Interviewer: The target is a YugN-like family protein from Cohnella: MILENTGLQGLKSDLAHLDESGEKLGFIRWQWEYRRATYDLKLVDSASSNEYFLRINTRAVDGKLENPDAILEIEHVYIGRATFPHSLEYESPVPSAILDVANQRVQALKQLLS

The starting binder is a nanobody, numbered sequentially rather than by an antibody scheme: QVQLQESGGGLVQAGGSLRLSCAASAATPNIFDMGWYRQAPGKERAAAAAAFGPFDIPAADSVKGRFTISRDNAKNTVYLQMNSLKPEDTAVYYCAATVLSPGLKLYWGQGTQVTVSS

Predicted complex (target, then binder):
């Protein structure tokens, strides 16, 4: 599902600051291109062992992702249930407790980037 | 791994008060947030208290002004003060904690029954 009204969409940060802020909150950066990366936070419910990912899509708007001074812009924020191997499934309900944790992390990241 | 130990549940008359406690095990160094959830029969487990650590979550309207969460970080313990209890508050109350690891892992206590009689 797309998380609307997070306040993250359109925010910009240099790569180094976004990596540092994301790491503090448990995000891991994934990159397949010169100019796009996702910041993924794995969320595990110990009762069900179900895994969810909070995914923040970013795009380099200045420079390239090999340069710590590159400027990234946050596009969309998603949450989905993990499927094999790196796919997300978006049609299953996300438990309210997992959504609460995800929203808290989004607000924490927003605060670190401001 | 986290072990959460809850106490303070029980039977109480409407209008009464209860205080729940939840202590996290001493072997859990990276507890990020703690909070309270409740589950009534046939319902989804939902937040009972307004706060997770330094980032408050808005209380549900049904408990606003009646339930107060507090935390003793030195003891890794969270408390839920429940006042002006109503029969609608009857549920199993669960302590929750998030632990920072690769990602976050949400842990649950075993739950404590709160029963509010009219």
């Amino acid at each position: 599902m797309i998380l609307e009204n997070t306040g993250l969409q359109g925010l910009k940060s240099d790569l180094a600051h976004l990596d540092e802020s994301g790491e503090k909150l448990g995000f891991i950066r994934w990159q397949w291109e010169y100019r796009r990366a996702t910041y993924d936070l794995k969320l595990v419910d110990s009762a069900s062992s179900n895994e969810y990912f909070l995914r923040i899509n970013t795009r380099a708007v200045d420079g390239k992702l090999e340069n710590p001074d590159a400027i990234l812009e946050i596009e969309h924020v998603y949450i989905g249930r993990a499927t094999f191997p790196h796919s997300l499934e978006y049609e299953s309900p996300v438990p309210s407790a997992i959504l609460d944790v995800a929203n808290q992390r989004v607000q924490a990241l927003k605060q670190l980037l401001s | 791994q986290v072990q959460l130990q809850e106490s303070g549940g029980g039977l109480v008359q409407a209008g009464g008060s209860l205080r729940l406690s939840c202590a996290a095990s001493a072997a859990t160094p990276n507890i990020f947030d703690m909070g309270w959830y409740r589950q009534a029969p046939g319902k989804e487990r939902a937040a009972a208290a307004a706060a997770f650590g330094p980032f408050d979550i808005p209380a549900a309207d049904s408990v606003k002004g009646r339930f107060t969460i507090s935390r003793d970080n030195a003891k890794n313990t969270v408390y839920l003060q429940m006042n002006s209890l109503k029969p609608e508050d009857t549920a199993v109350y669960y302590c929750a904690a998030t632990v920072l690891s690769p990602g976050l892992k949400l842990y649950w206590g075993q739950g404590t029954q709160v029963t509010v009689s009219s």

Where do they meet?

Designer: At the target's strand L41 to D45, the loop after it, and the helix spanning S96 to R105. The binder's CDR3 runs along the strand, while framework residues, CDR1 and CDR2 face the helix. All structures and binding effects here are model predictions, and experiments might disagree.

Interviewer: What does the binder mutation P102M do?

Designer: Predicted affinity is unchanged. Proline and methionine alike only graze target K42 from CDR3, so the start remains the running best.

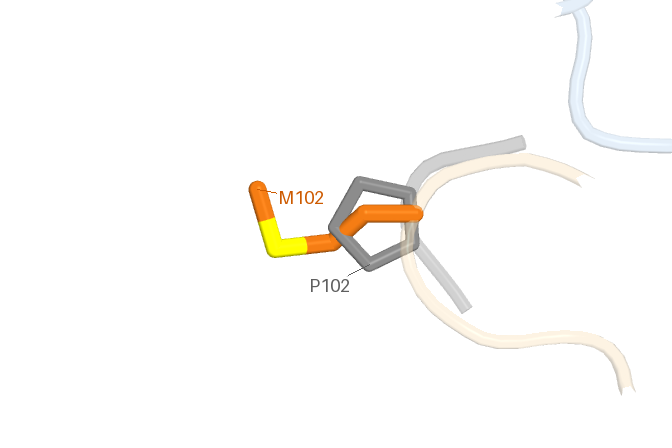
P102M, with the old side chain gray and the new orange; target residues, blue in close-ups, are too distant to be drawn. Each close-up shows one of several predicted models, with close polar atoms joined by dashes; only those that persist from model to model count as bonds in the text.

Interviewer: And F55G, in CDR2?

Designer: No real change in predicted affinity. The ring rests on target A108 and Q111, and glycine makes no lasting contact, so that packing seems dispensable.

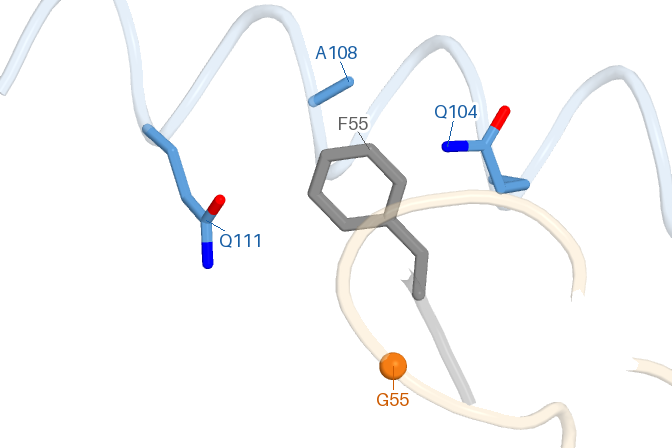
F55G beside target Q104, A108 and Q111.

Interviewer: What about F52W with L106F?

Designer: Predicted affinity decreases. F52 in CDR2 only brushes target Q104, but L106 in CDR3 hydrogen-bonds through its backbone to target V44 and S46 and packs against A97. The variant has no reliable pose, and this step cannot separate the mutations.

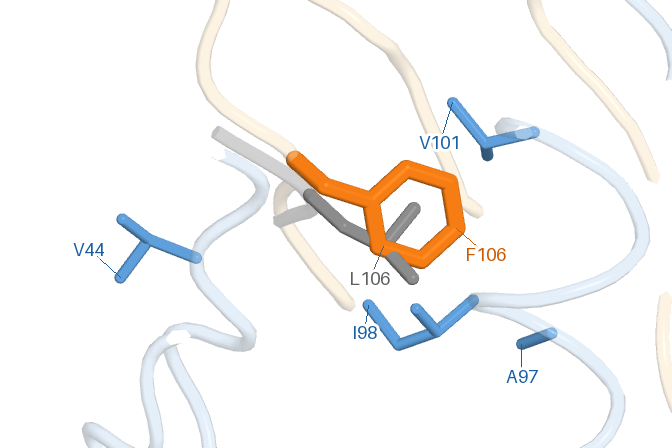
L106F, laid onto the earlier pose, with target V44, A97, I98 and V101.

Interviewer: How does F32I fare, in CDR1?

Designer: Predicted affinity increases, making this the running best. Phenylalanine packs on target R105, which isoleucine hardly reaches. Binder W108 gains target A47, while binder T98 loses V101. These contacts don't clearly explain the gain.

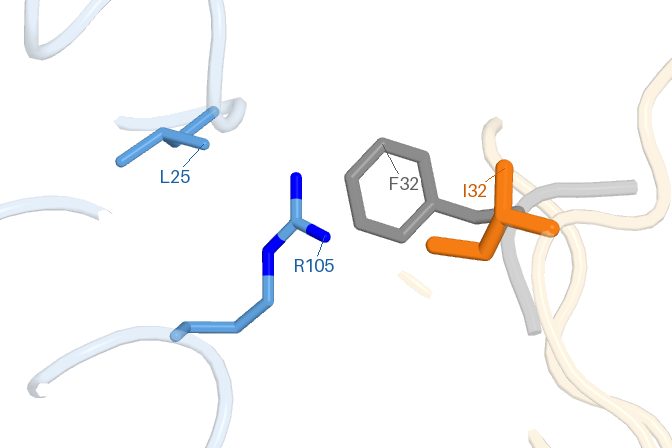
F32I near target L25 and R105.

Interviewer: Next, G103S with L104P?

Designer: Predicted affinity decreases sharply. G103 skims the target, whereas L104 packs on target L41, L43 and R105 and pairs its backbone with K42 and V44. No dependable pose remains. Proline lacks the amide hydrogen for such pairing, a plausible cause, though serine may contribute.

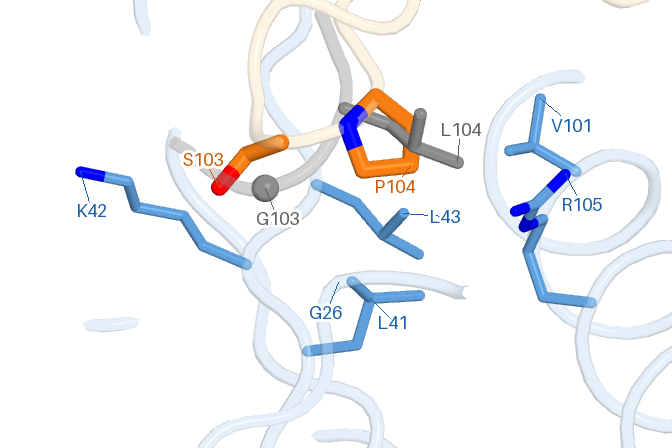
L104P and G103S with target G26, L41, K42, L43, V101 and R105.

Interviewer: And K105Y with Y107I, in CDR3?

Designer: The pair increases predicted affinity and joins the running best. Tyrosine keeps lysine's packing on target V44 but not S46, and isoleucine loosens position 107's contact with S46. Binder F52 now packs on target V101 and Q104, binder T98 regains V101, and binder D33 loses its hydrogen bond to Q104. A closer fit against the helix may help, but neither mutation earns sole credit.

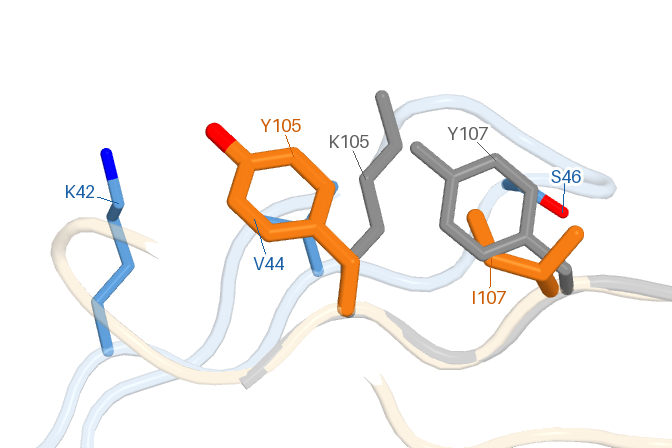
K105Y and Y107I along target K42, V44 and S46.

Interviewer: What of L100Q, P102M and Y105K together?

Designer: Predicted affinity holds level, and the running best stands. Glutamine in CDR3 adds a hydrogen bond to the backbone of target K24, methionine stays peripheral, and lysine packs on target V44 as tyrosine does. Binder T98 loses V101, so small effects may cancel.

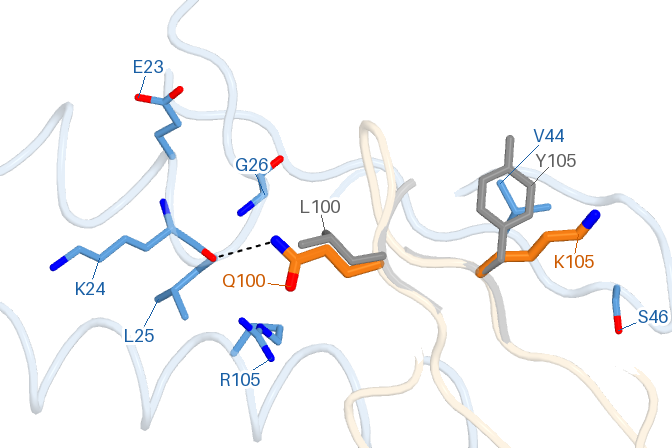
L100Q and Y105K with target K24, G26, V44, S46 and neighbors.

Interviewer: Y105P with L106E?

Designer: That brings a large decrease in predicted affinity. The original residues hold target V44, S46, A97 and I98, and the variant cannot be placed with confidence. Proline could distort the paired backbone, and glutamate would put charge among nonpolar side chains.

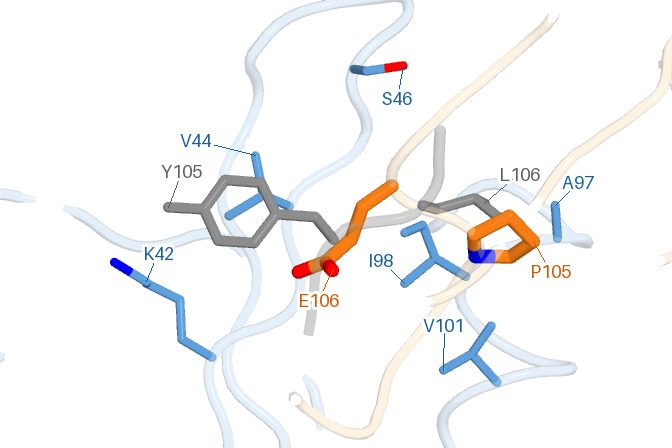
L106E and Y105P, laid onto the earlier pose, near target V44, S46, A97 and I98.

Interviewer: How about F55T with I107Q?

Designer: Predicted affinity stays put. Threonine gives up F55's packing on target A108 and its backbone hydrogen bond to Q104, while glutamine, like isoleucine, just grazes target S46. Both positions look tolerant.

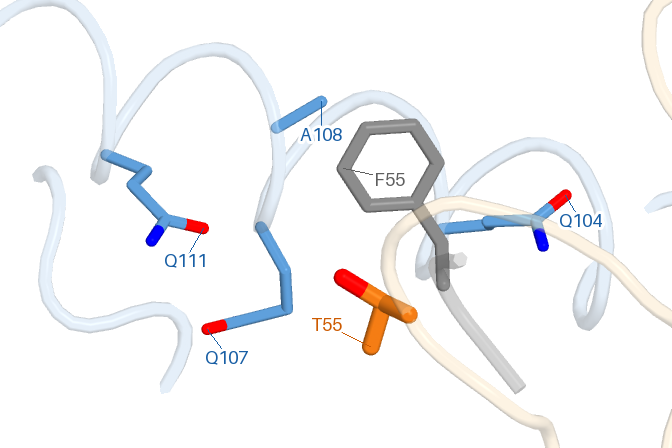
F55T beside target Q104, Q107, A108 and Q111.

Interviewer: What does L106F do alone?

Designer: Predicted affinity decreases steeply. Leucine sits against target A97 and I98 with its backbone bonded to the strand, and phenylalanine yields no trustworthy pose. Since the ring is also hydrophobic, size or shape is the likely problem.

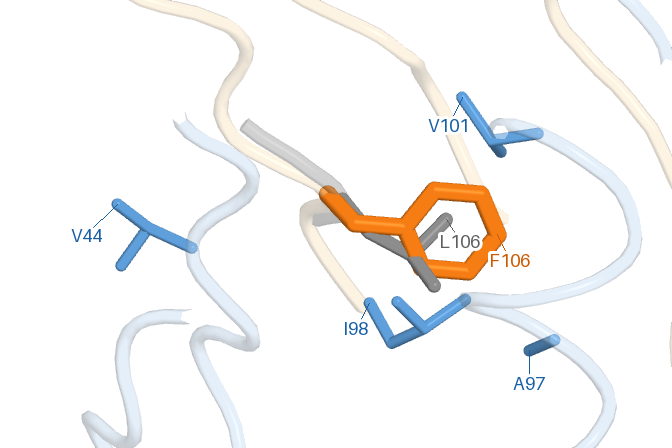
L106F among target V44, A97, I98 and V101.

Interviewer: And F55G, Y105P and L106Q?

Designer: Predicted affinity decreases greatly, and there is no credible pose. F55G alone was neutral earlier, so suspicion falls on the CDR3 mutations, which replace residues holding target V44, S46, A97 and I98.

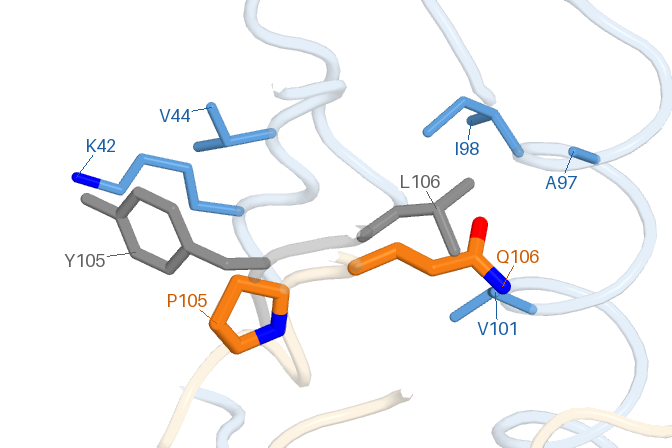
L106Q and Y105P, laid onto the earlier pose, near target K42, V44, A97 and I98.

Interviewer: What happens with L104P and Y105L?

Designer: A large decrease in predicted affinity. Proline keeps leucine's packing and the backbone bond to target V44 but loses the one to K42. L105 still covers V44 and adds S46. Binder E44 and F52 also lose helix contacts, though I32 gains R105. I suspect the broken strand pairing.

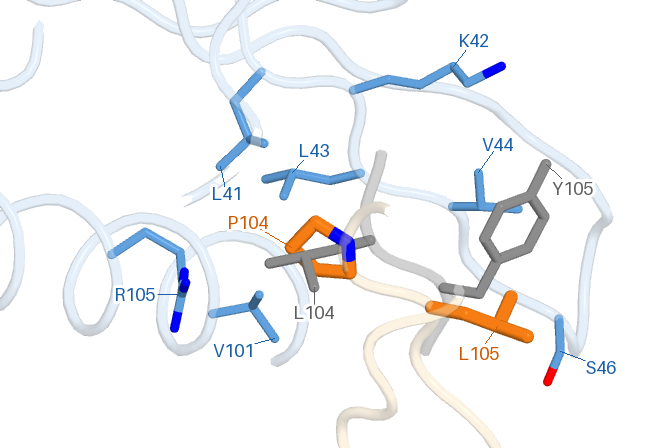
L104P and Y105L along target L41 to V44, with S46, V101 and R105.

Interviewer: F52Y with L100Q?

Designer: Predicted affinity is essentially the same. Tyrosine keeps phenylalanine's packing on target Q104 but loses V101, as does binder T98. Glutamine, like leucine, touches only lightly around target G26, this time without a hydrogen bond.

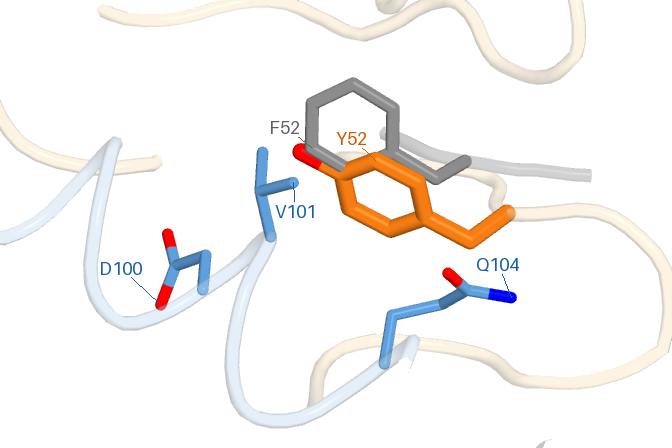
F52Y beside target D100, V101 and Q104.

Interviewer: And L106Q with I107L?

Designer: Predicted affinity decreases heavily. The binder shifts to a different pose, where Q106 packs and hydrogen-bonds at target Q31 and W32, and L107 has no stable contact. A polar amide probably suits leucine's nonpolar spot poorly.

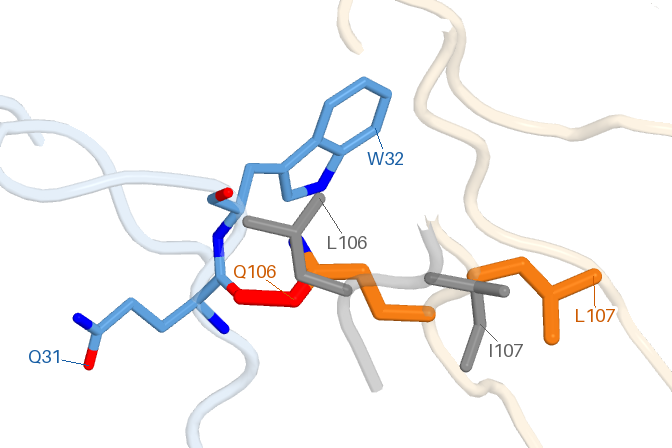
L106Q and I107L, with the old binder laid onto the new pose, by target Q31 and W32.

Interviewer: What about I32L, I57M and L104F?

Designer: Here predicted affinity decreases by a wide margin. Position 32 loses its slight contact with target R105, and 57 in CDR2 keeps D100 but loses Q104. F104 retains both backbone bonds while trading target L41 for V101, and binder F52 and F55 lose helix packing. The bulkier ring may shift the binder, but no mutation is isolated.

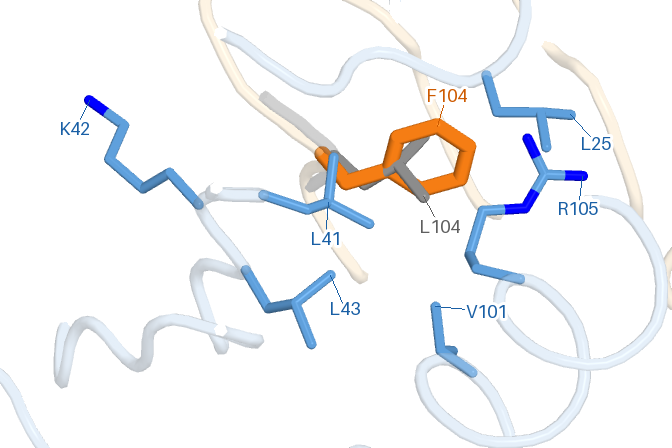
L104F among target L25, L41, K42, L43, V101 and R105.

Interviewer: And F55D?

Designer: It leaves predicted affinity where it is. Aspartate merely brushes target Q104, dropping the backbone bond and the A108 packing. Even a charge seems acceptable at this edge.

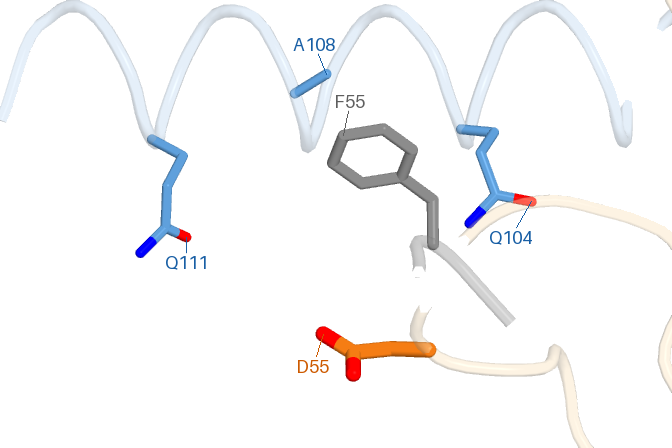
F55D near target Q104, A108 and Q111.

Interviewer: F52Y with L106F?

Designer: Predicted affinity decreases drastically. No convincing pose replaces F52's contacts on the target helix or L106's on the strand and helix. F52Y was tolerated earlier, and L106F alone is enough for a loss this large.

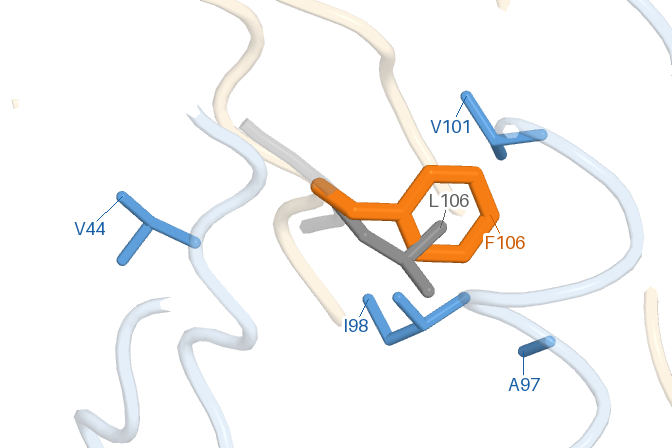
L106F with target V44, A97, I98 and V101.

Interviewer: How do I32Q and Y105M compare?

Designer: They make little difference to predicted affinity. Glutamine grazes target R105 as isoleucine does, methionine keeps V44 and adds S46, and binder E44 loses its hydrogen bond to target S96. Position 105 apparently needs no ring.

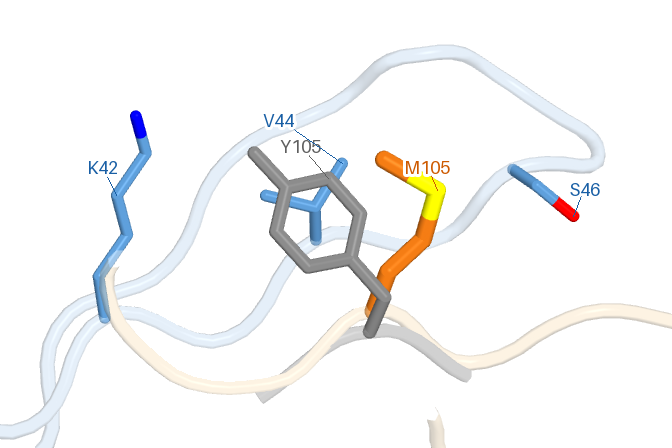
Y105M beside target K42, V44 and S46.

Interviewer: And D56Y, P58F and P102G?

Designer: Predicted affinity increases, and this becomes the running best. In CDR2, tyrosine packs on target Q104, which aspartate hardly touches. Position 58 still has no steady contact, and 102 still skims target K42. Binder E44, F52 and F55 each lose a helix contact. The new packing may help, but so might altered loop shapes from removing two prolines.

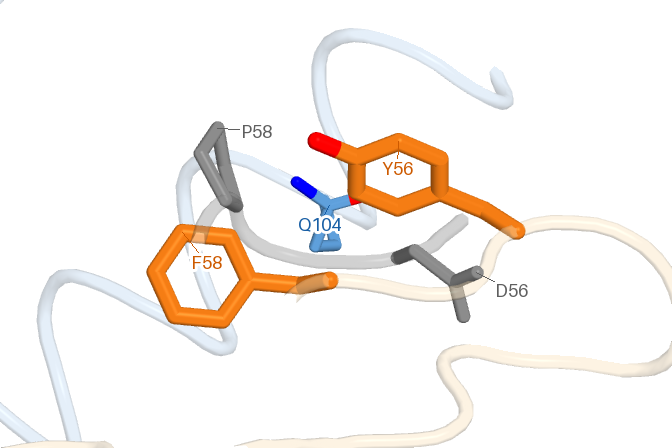
D56Y and P58F with target Q104.

Interviewer: Which design is best overall?

Designer: That one, carrying F32I, D56Y, P58F, P102G, K105Y and Y107I. Its modelled interface is confident, and it is predicted to bind far better than the start: QVQLQESGGGLVQAGGSLRLSCAASAATPNIIDMGWYRQAPGKERAAAAAAFGPFYIFAADSVKGRFTISRDNAKNTVYLQMNSLKPEDTAVYYCAATVLSGGLYLIWGQGTQVTVSS

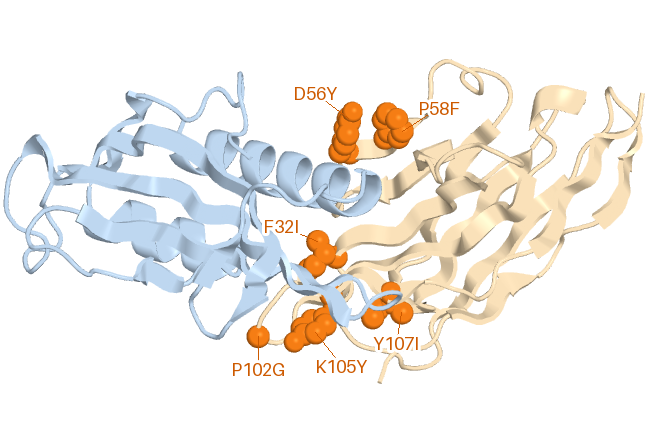
The final complex, target pale blue and binder pale orange, with side chains that differ from the start as orange spheres.

Interviewer: So what does this target want?

Designer: The predictions favor a CDR3 whose backbone pairs with target K42, V44 and S46, with leucine at 104 against target L43, V101 and R105, and leucine at 106 against A97 and I98. Between them, tyrosine, lysine or methionine can cover V44.

Binder Y37, R45, T98 and W108 support the interface but are never varied. Aromatics at 52 and 56 lie against target Q104, and isoleucine is preferred to phenylalanine at 32. Positions 55, 100, 102 and 107 look flexible in what they accept.

Avoid proline at 104 or 105 and aromatic, polar or charged replacements at 106, and be wary of extra bulk at 104. Every variant with such a mutation has lower predicted affinity.